Biochemist: The target is a hemerythrin domain-containing protein from a Candidatus Sericytochromatia bacterium.

Target sequence: MMATDLLKKQHRKAEELFKKLEKGGRMTAGTLDDLATDLIAHMAIENEIFYPAVRSVQPDLIAEAIEEHAVAEFELKRLIATNPKDKAFAPRLKVLQELIEHHVEEEERDLFPKIEKALGGARSTELVAAMQQRFKEIKADDTLSLLFKGAKSADERSRAADLATAT

Starting minibinder: NKEEIEEELDKVKKEVEKMSKEDLKKRLKETSKEFAKLDKEYMKLLRASKKDIKKLRELIQIMDFLFDIKAYIKKLLKKLSQ

A model of the two together, with the target as the first chain:
């Protein structure tokens, strides 16, 4: 399996979770947590392992992708802090979805094909192993802590809007 | 840079730790008002047909700082209400 195949799988999973959030329903909080943890881990393995390993192939595209990650991470932070029943939730979710879709499209159209041509089989196997292990480590820990610096608990990070209304 | 932002965040956290419940509420209101002003510009940039990532990143740096301060103040207020 190519390192780009692993990332594409994660992209498809994120798309499925966005579809579930668009429909709404009683499992919205759980689906949002799944999306948040998957996106945080996905962006982390790209920033920490994948992009550094392949930066020379397309340094300008990778620099842009890192900046897009930072914008998406902030919007994710805003979304998690929004009560799902707040009228601001739907537009914030839409913005995050559009940011991620744009990023995914650029990666799969413009970046990944060039990396696939340049990346040897042995190197790709090494990257996949490192990326899979790191992804698992991030998801086994308190993943949301990577996104929030000031909050104590997952409840506070996930329900920051509720905390604001309690004061 | 990242280290300077973290240092400034710690400095402000230490400052608000010394505040009374009433001063914390006032600071939270002021910080939330400033954040709301920036949020309007943030949403305008996000809704533009061509997104200016550089301007978005500059704005996010300020808003993220304010977000973390607001979260910390809310944490302190919750603790004082127990």
């Amino acid at each position: 399996m190519m390192a780009t195949d692993l990332l594409k799988k994660q992209h498809r999973k994120a798309e499925e979770l966005f579809k579930k959030l668009e429909k709404g329903g009683r499992m919205t909080a759980g689906t949002l947590d799944d999306l948040a943890t998957d996106l945080i881990a996905h962006m982390a393995i790209e920033n920490e392992i994948f992009y550094p390993a392949v930066r020379s192939v397309q340094p300008d595209l990778i620099a842009e992708a890192i900046e897009e990650h930072a914008v998406a991470e902030f919007e994710l932070k805003r979304l998690i802090a929004t009560n799902p029943k707040d009228k601001a939730f739907a537009p914030r979710l839409k913005v995050l979805q559009e940011l991620i879709e744009h990023h995914v499209e650029e990666e799969e159209r413009d970046l990944f094909p060039k990396i696939e041509k340049a990346l040897g089989g042995a190197r790709s196997t090494e990257l996949v192993a490192a990326m899979q292990q790191r992804f698992k480590e991030i998801k086994a820990d308190d993943t949301l802590s990577l996104l929030f610096k000031g909050a104590k608990s997952a409840d506070e990070r996930s329900r920051a809007a509720d905390l604001a209304t309690a004061t | 840079n990242k280290e300077e932002i973290e240092e400034e965040l710690d400095k402000v956290k230490k400052e608000v730790e010394k505040m009374s419940k009433e001063d914390l509420k006032k600071r939270l209101k002021e910080t939330s008002k400033e954040f709301a002003k920036l949020d309007k510009e943030y949403m305008k940039l996000l809704r533009a047909s061509k997104k200016d990532i550089k301007k978005l990143r500059e704005l996010i740096q300020i808003m993220d700082f304010l977000f973390d301060i607001k979260a910390y103040i809310k944490k302190l207020l919750k603790k004082l209400s127990q």

Structural biologist: All structures and binding changes here are computational predictions, not measurements.

Biochemist: What does M43A+F67Y do to the starting design?

Structural biologist: It is expected to hurt badly. Binder Met43 only grazes target Arg78 and Val95, while Phe67 rests against target Lys77, Ala81 and Phe148. Neither replacement keeps a steady contact, and the binder shifts, breaking its Asp68 salt bridge to target Lys77. Either mutation could be responsible. The starting design remains the template, the best so far, on which each variant is built.

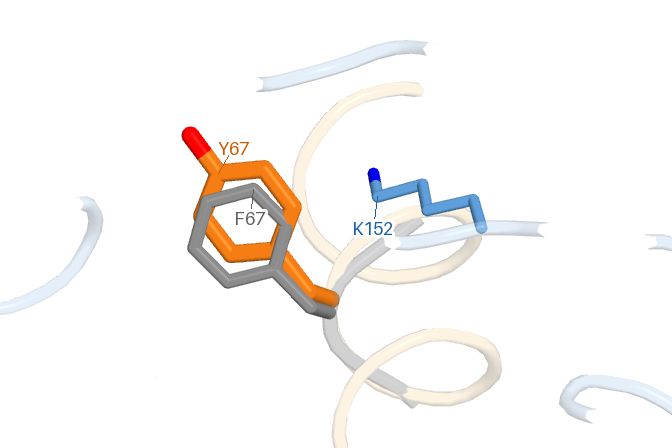
F67Y near target Lys152, with the old binder laid onto the new pose; close-ups show the old side chain gray, the new one orange and target residues blue. Here and below, any dashes link polar atoms that lie close in one sampled model; the description keeps to bonds found in a majority of the models.

Biochemist: What about D39K+L46M, both in helix 2?

Structural biologist: That is a far poorer predicted binder, with no reliable placement on the target. In the template, Asp39 forms a salt bridge with target Arg78, and Leu46 lies against target Val95 and Leu99. Lysine could turn that attraction into repulsion, though the methionine may contribute too.

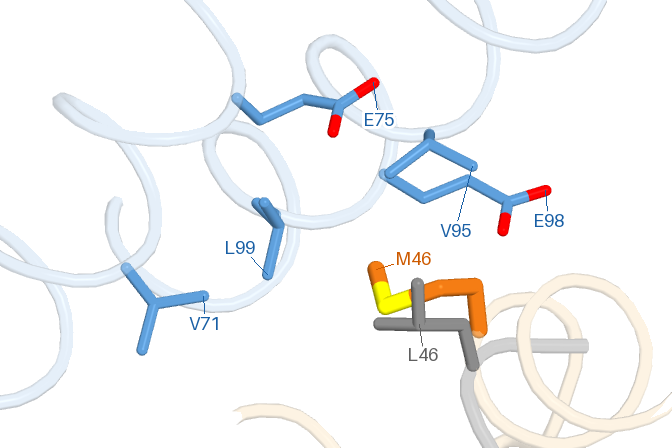
L46M with target Val71, Glu75, Val95, Glu98 and Leu99.

Biochemist: And L56G+K78L in helix 3?

Structural biologist: The pair is predicted to diminish binding sharply, and the pose is again uncertain. Binder Leu56 covers target Val71, whereas binder Lys78 has no steady partner. Glycine removes that hydrophobic cover and tends to destabilize helices, making it the likelier cause.

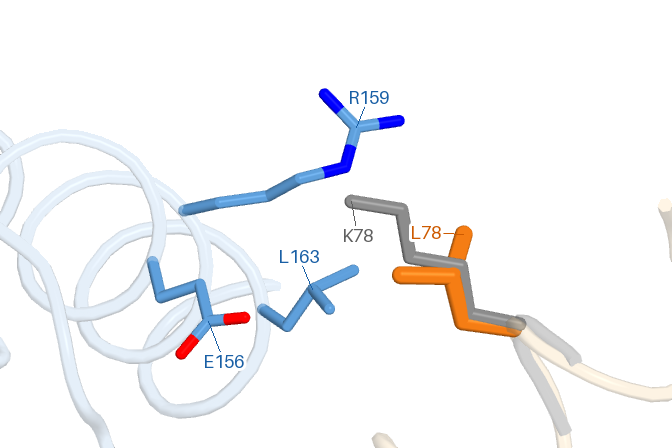
K78L with target Glu156, Arg159 and Leu163.

Biochemist: How does K78V fare alone?

Structural biologist: It is about level by the score, so the template stays. Neither lysine nor valine here holds on to the target. That tolerance supports suspecting the glycine in the previous variant, although valine is not leucine.

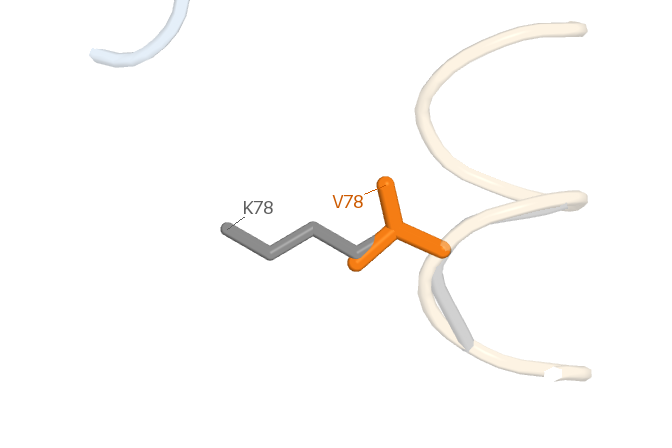
K78V, with the old binder laid onto the new pose and no target residue close enough to draw.

Biochemist: What happens with E6D+R57S?

Structural biologist: It is predicted to boost binding and becomes the template. Position 6, in helix 1, has no steady contact either way. Binder Arg57 lies along target Glu67 and Ala70, forming a salt bridge with the glutamate; serine touches and hydrogen-bonds to Glu67 instead. As the pose shifts, binder Ile53 gains target Glu68, Ile60 gains Ala70, and Lys13 hydrogen-bonds to the target's Gly150 backbone. A smaller side chain may let helix 3 settle better, but the mutations aren't separated.

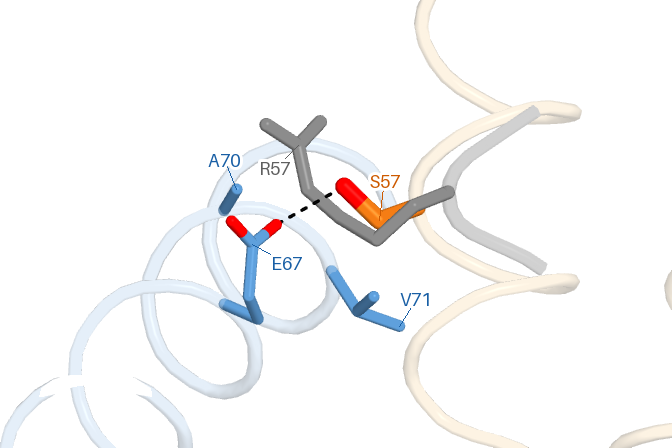
R57S with target Glu67, Ala70 and Val71.

Biochemist: What does Y42K do in helix 2?

Structural biologist: It is expected to help, and it is carried forward. Tyrosine leans on target Phe74 and Arg78 and hydrogen-bonds to Glu75. Lysine lies against Glu75 and forms a salt bridge, which may outweigh its closeness to the positive Arg78. The binder moves, bringing Phe35 and Phe67 onto target Arg78 and Met43 onto Val95, while giving up its contacts with target Gly150, Ala70 and Phe148.

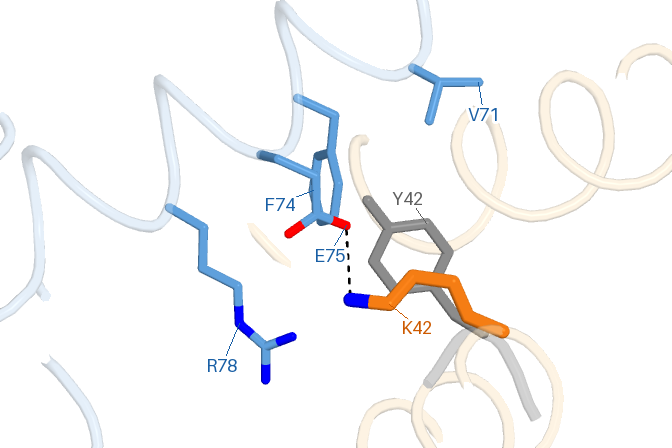
Y42K with target Val71, Phe74, Glu75 and Arg78.

Biochemist: And adding a hydroxyl with F35Y?

Structural biologist: The variant is inferior by the score. Binder Phe35 touches target Phe74 and Arg78, but tyrosine keeps only Phe74. Binder Phe67 also leaves Arg78, and added contacts with target Phe148 and Gly150 don't compensate. This spot seems to prefer a nonpolar ring.

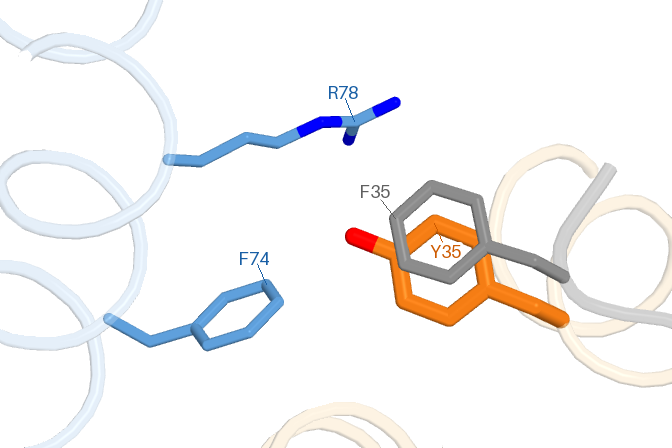
F35Y with target Phe74 and Arg78.

Biochemist: How about M63V in helix 3?

Structural biologist: That is predicted to diminish binding. Both side chains reach target Phe74, but the pose changes, so binder Lys42 no longer nestles against target Glu75 and Met43 leaves Val95. Long, flexible methionine may space the helices better than short, branched valine.

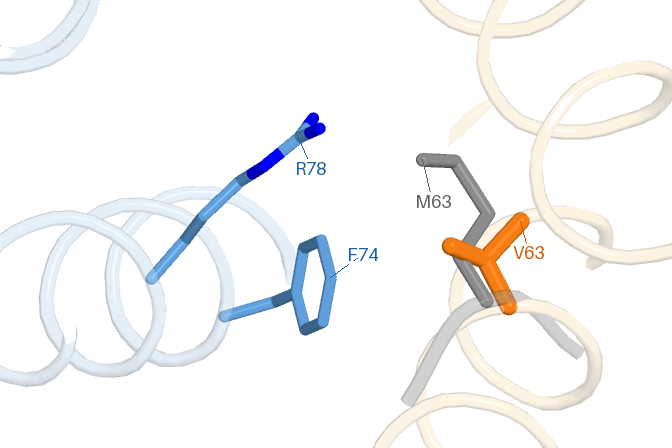
M63V with target Phe74 and Arg78.

Biochemist: What does M63I+A71V give?

Structural biologist: It gives a much poorer predicted binder. Isoleucine only brushes target Phe74, and Val71, replacing the binder's unengaged alanine, only brushes target Arg159. In the shifted pose, binder Phe35 trades target Phe74 and Arg78 for Ala166, and the salt bridge from binder Asp64 to target Lys77 breaks. Branching at 63 may again fit poorly, though A71V could share the blame.

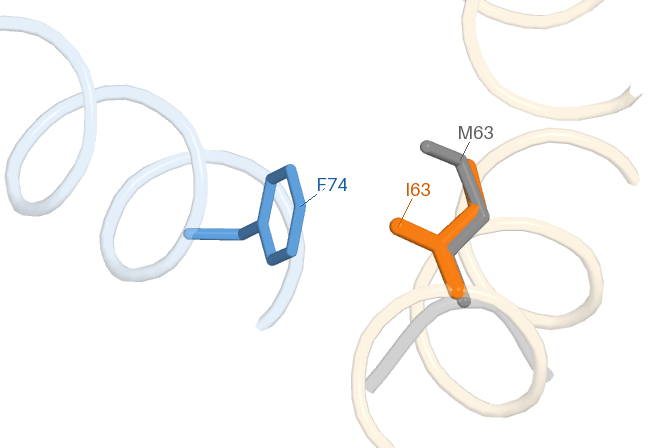
M63I with target Phe74, the old binder laid onto the new pose.

Biochemist: And K42L+A71H?

Structural biologist: It is expected to hurt considerably. Leucine sits against target Phe74 and Arg78, giving up lysine's salt bridge to Glu75, and histidine scarcely reaches target Phe148. The binder shifts, with Phe35 leaving target Arg78 and Met43 leaving Val95. Losing a polar partner for Glu75 is a plausible cause, but the histidine's effect is unresolved.

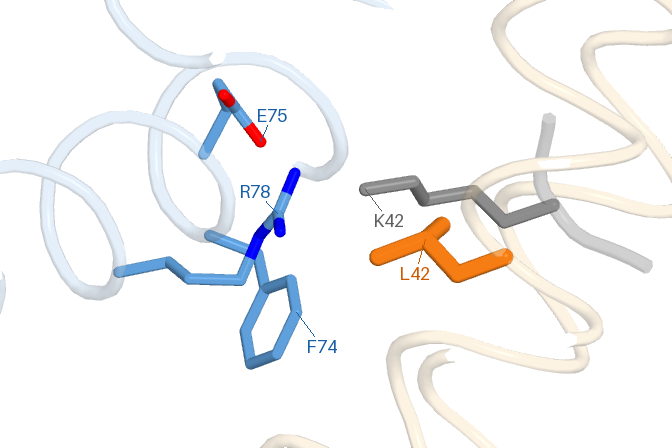
K42L with target Phe74, Glu75 and Arg78.

Biochemist: How does I60A+F67I compare?

Structural biologist: By the score, it is inferior. Binder Ile60 spans target Val71 and Phe74, while alanine reaches only Phe74. Position 67 leaves target Phe74, Lys77, Arg78 and Ala81 for Arg159, Asp162 and Leu163. Salt bridges form in that new area, but binder Phe35 loses its partners. Shrinking both side chains may let the binder slide.

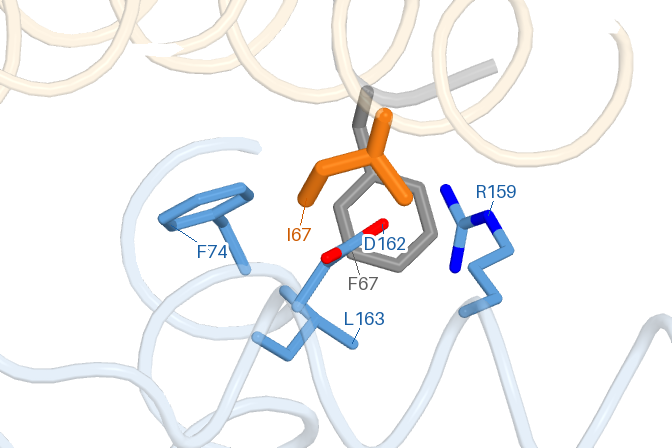
F67I with target Phe74, Arg159, Asp162 and Leu163, the old binder laid onto the new pose.

Biochemist: What about F35R?

Structural biologist: It is predicted to diminish binding greatly, leaving no trustworthy pose. It replaces the ring against target Phe74 and Arg78 with a positive side chain that Arg78 could repel. Like the tyrosine result, this suggests a preference for nonpolar packing.

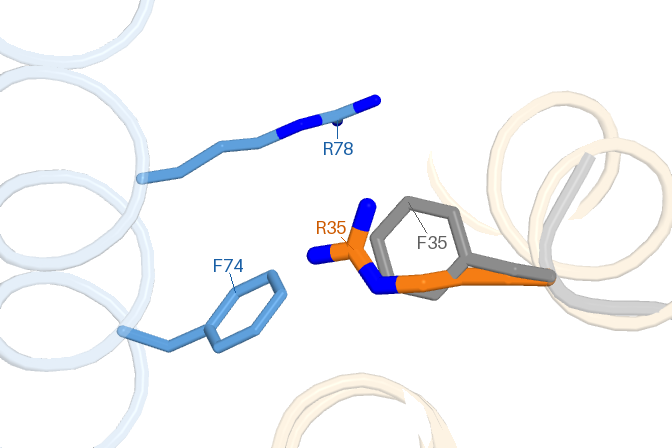
F35R with target Phe74 and Arg78, the variant laid onto the template's pose.

Biochemist: And K74N, toward the end of helix 3?

Structural biologist: Predicted binding is essentially unchanged. Lysine just skims target Thr167, and asparagine has no lasting contact. With a shift, binder Asp68 gains a salt bridge to target Lys149 while Phe67 leaves Arg78, perhaps an even trade. The template stays.

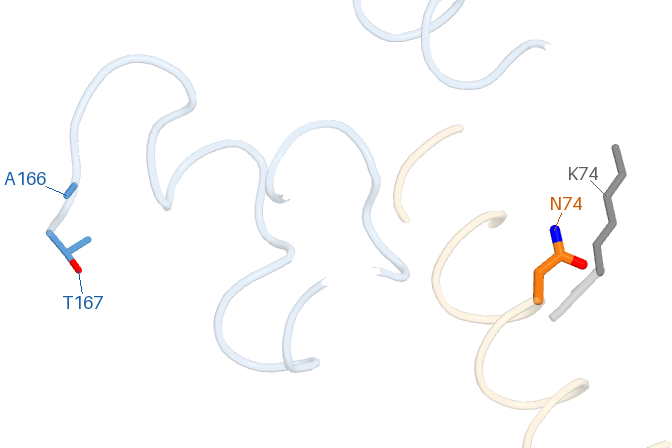
K74N with target Ala166 and Thr167.

Biochemist: What does K51L do in the loop before helix 3?

Structural biologist: It is expected neither to help nor to hurt, and isn't kept. Lysine has no steady partner in this template, and leucine only grazes target His102. Binder Asp6 pairs with target Lys149 and Lys74 meets target Leu163, without evident benefit.

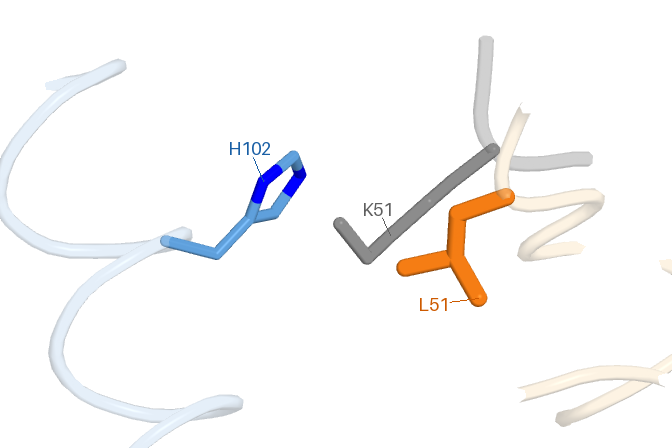
K51L with target His102.

Biochemist: And L9Y in helix 1?

Structural biologist: It scores about the same, so Leu9 stays. Leucine touches target Ala151, whereas tyrosine touches Lys149. Binder Asp6 again pairs with Lys149, and Phe67 trades target Arg78 for Phe148. Contacts along this target loop appear fairly interchangeable.

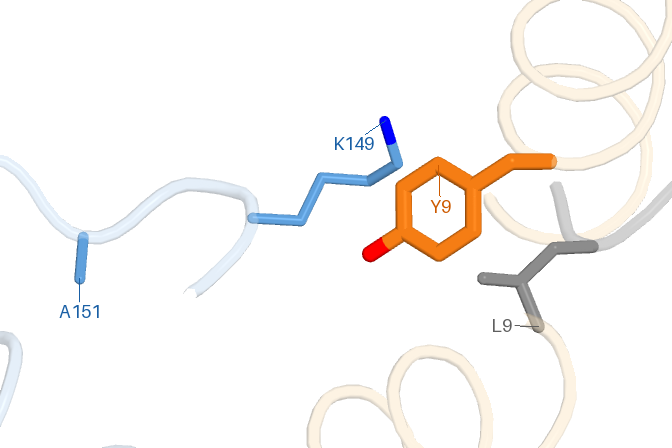
L9Y with target Lys149 and Ala151.

Biochemist: How does D68M in helix 3 fare?

Structural biologist: It is a poorer predicted binder. Aspartate forms a salt bridge with target Lys77 and touches Ala151. Methionine lies against Lys77 and Phe148 in a shifted pose, but that packing apparently can't replace the charge pair.

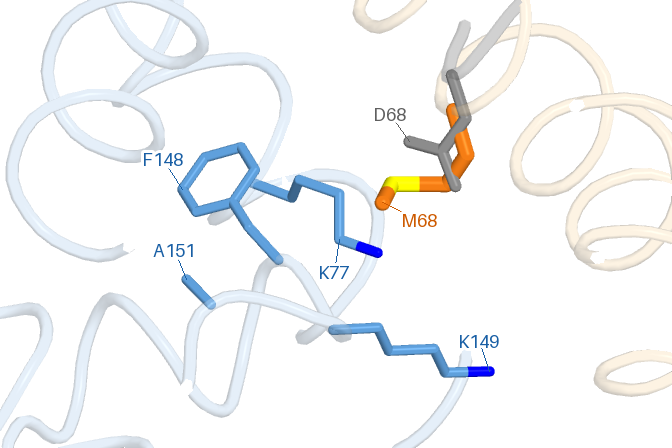
D68M with target Lys77, Phe148, Lys149 and Ala151.

Biochemist: What happens with S57L+K74H?

Structural biologist: The pair is far inferior by the score. Leucine touches target Glu67 and Ala70 but can't make serine's hydrogen bond. Histidine meets target Arg159 and Leu163, where lysine only skimmed Thr167. The binder shifts, pulling Phe67 off target Arg78 and Ala81 and placing binder Lys2 and Lys78 near positive target residues. The earlier tolerance of K74N points tentatively toward the leucine.

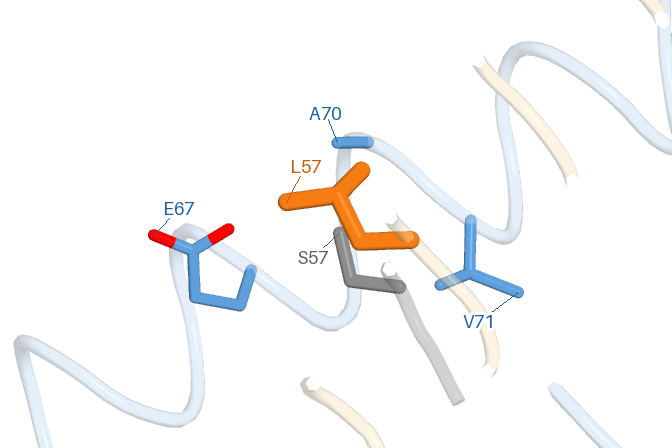
S57L with target Glu67, Ala70 and Val71.

Biochemist: And I53W+I60V, both in helix 3?

Structural biologist: It is a better predicted binder and becomes the template. Binder Ile53 touches target Glu67 and Glu68, whereas tryptophan spreads across Glu64, Glu68, Val71, Leu99 and His102. Valine keeps Ile60's contacts with target Val71 and Phe74, though binder Phe67 leaves Arg78 as the pose adjusts. The broad ring probably supplies the gain, but neither mutation appears alone.

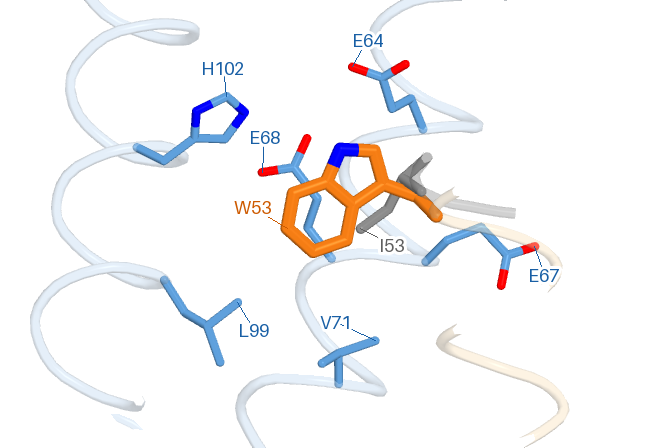
I53W with target Glu64, Glu67, Glu68, Val71, Leu99 and His102.

Biochemist: Which design is best overall?

Structural biologist: That one, carrying E6D+Y42K+I53W+S57 from the R57S mutation, together with I60V. It is a far better predicted binder than the start, with a confidently modelled interface.

Final sequence: NKEEIDEELDKVKKEVEKMSKEDLKKRLKETSKEFAKLDKEKMKLLRASKKDWKKLSELVQIMDFLFDIKAYIKKLLKKLSQ

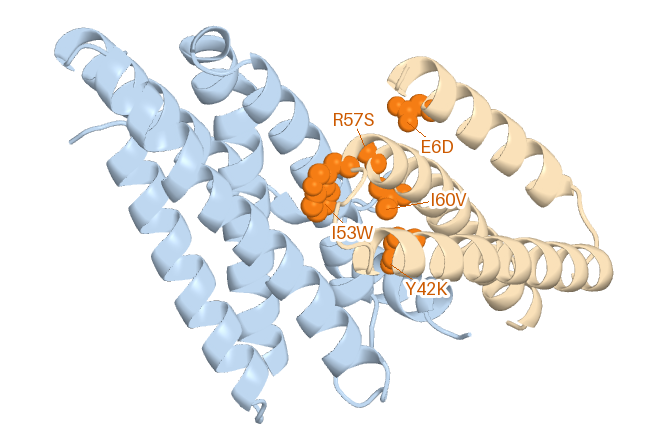
The final complex, with the target pale blue, the binder pale orange and side chains that differ from the start as orange spheres.

Biochemist: What does this target want from a binder?

Structural biologist: The predictions favor a hydrophobic face on binder helices 2 and 3. Phe35, Val60 and Met63 gather around target Phe74, with Val60 also covering Val71. Met43 meets target Val95, Phe67 rests by target Lys77, Ala81 and Phe148, and a large aromatic at 53 reaches target Leu99 and His102.

Around that face, they favor matched polar partners: binder Asp39 for target Arg78, Lys42 for Glu75, Asp64 and Asp68 for Lys77, and a small hydrogen-bonding residue at 57 for Glu67. Binder positions 9, 51, 74 and 78 tolerate the single changes tried.

The predictions argue against a hydroxyl or positive charge at 35, valine at 63 and methionine in place of the acid at 68. Paired mutations warn, less directly, against lysine at 39, glycine at 56, leucine at 42 or 57, and replacing Phe67.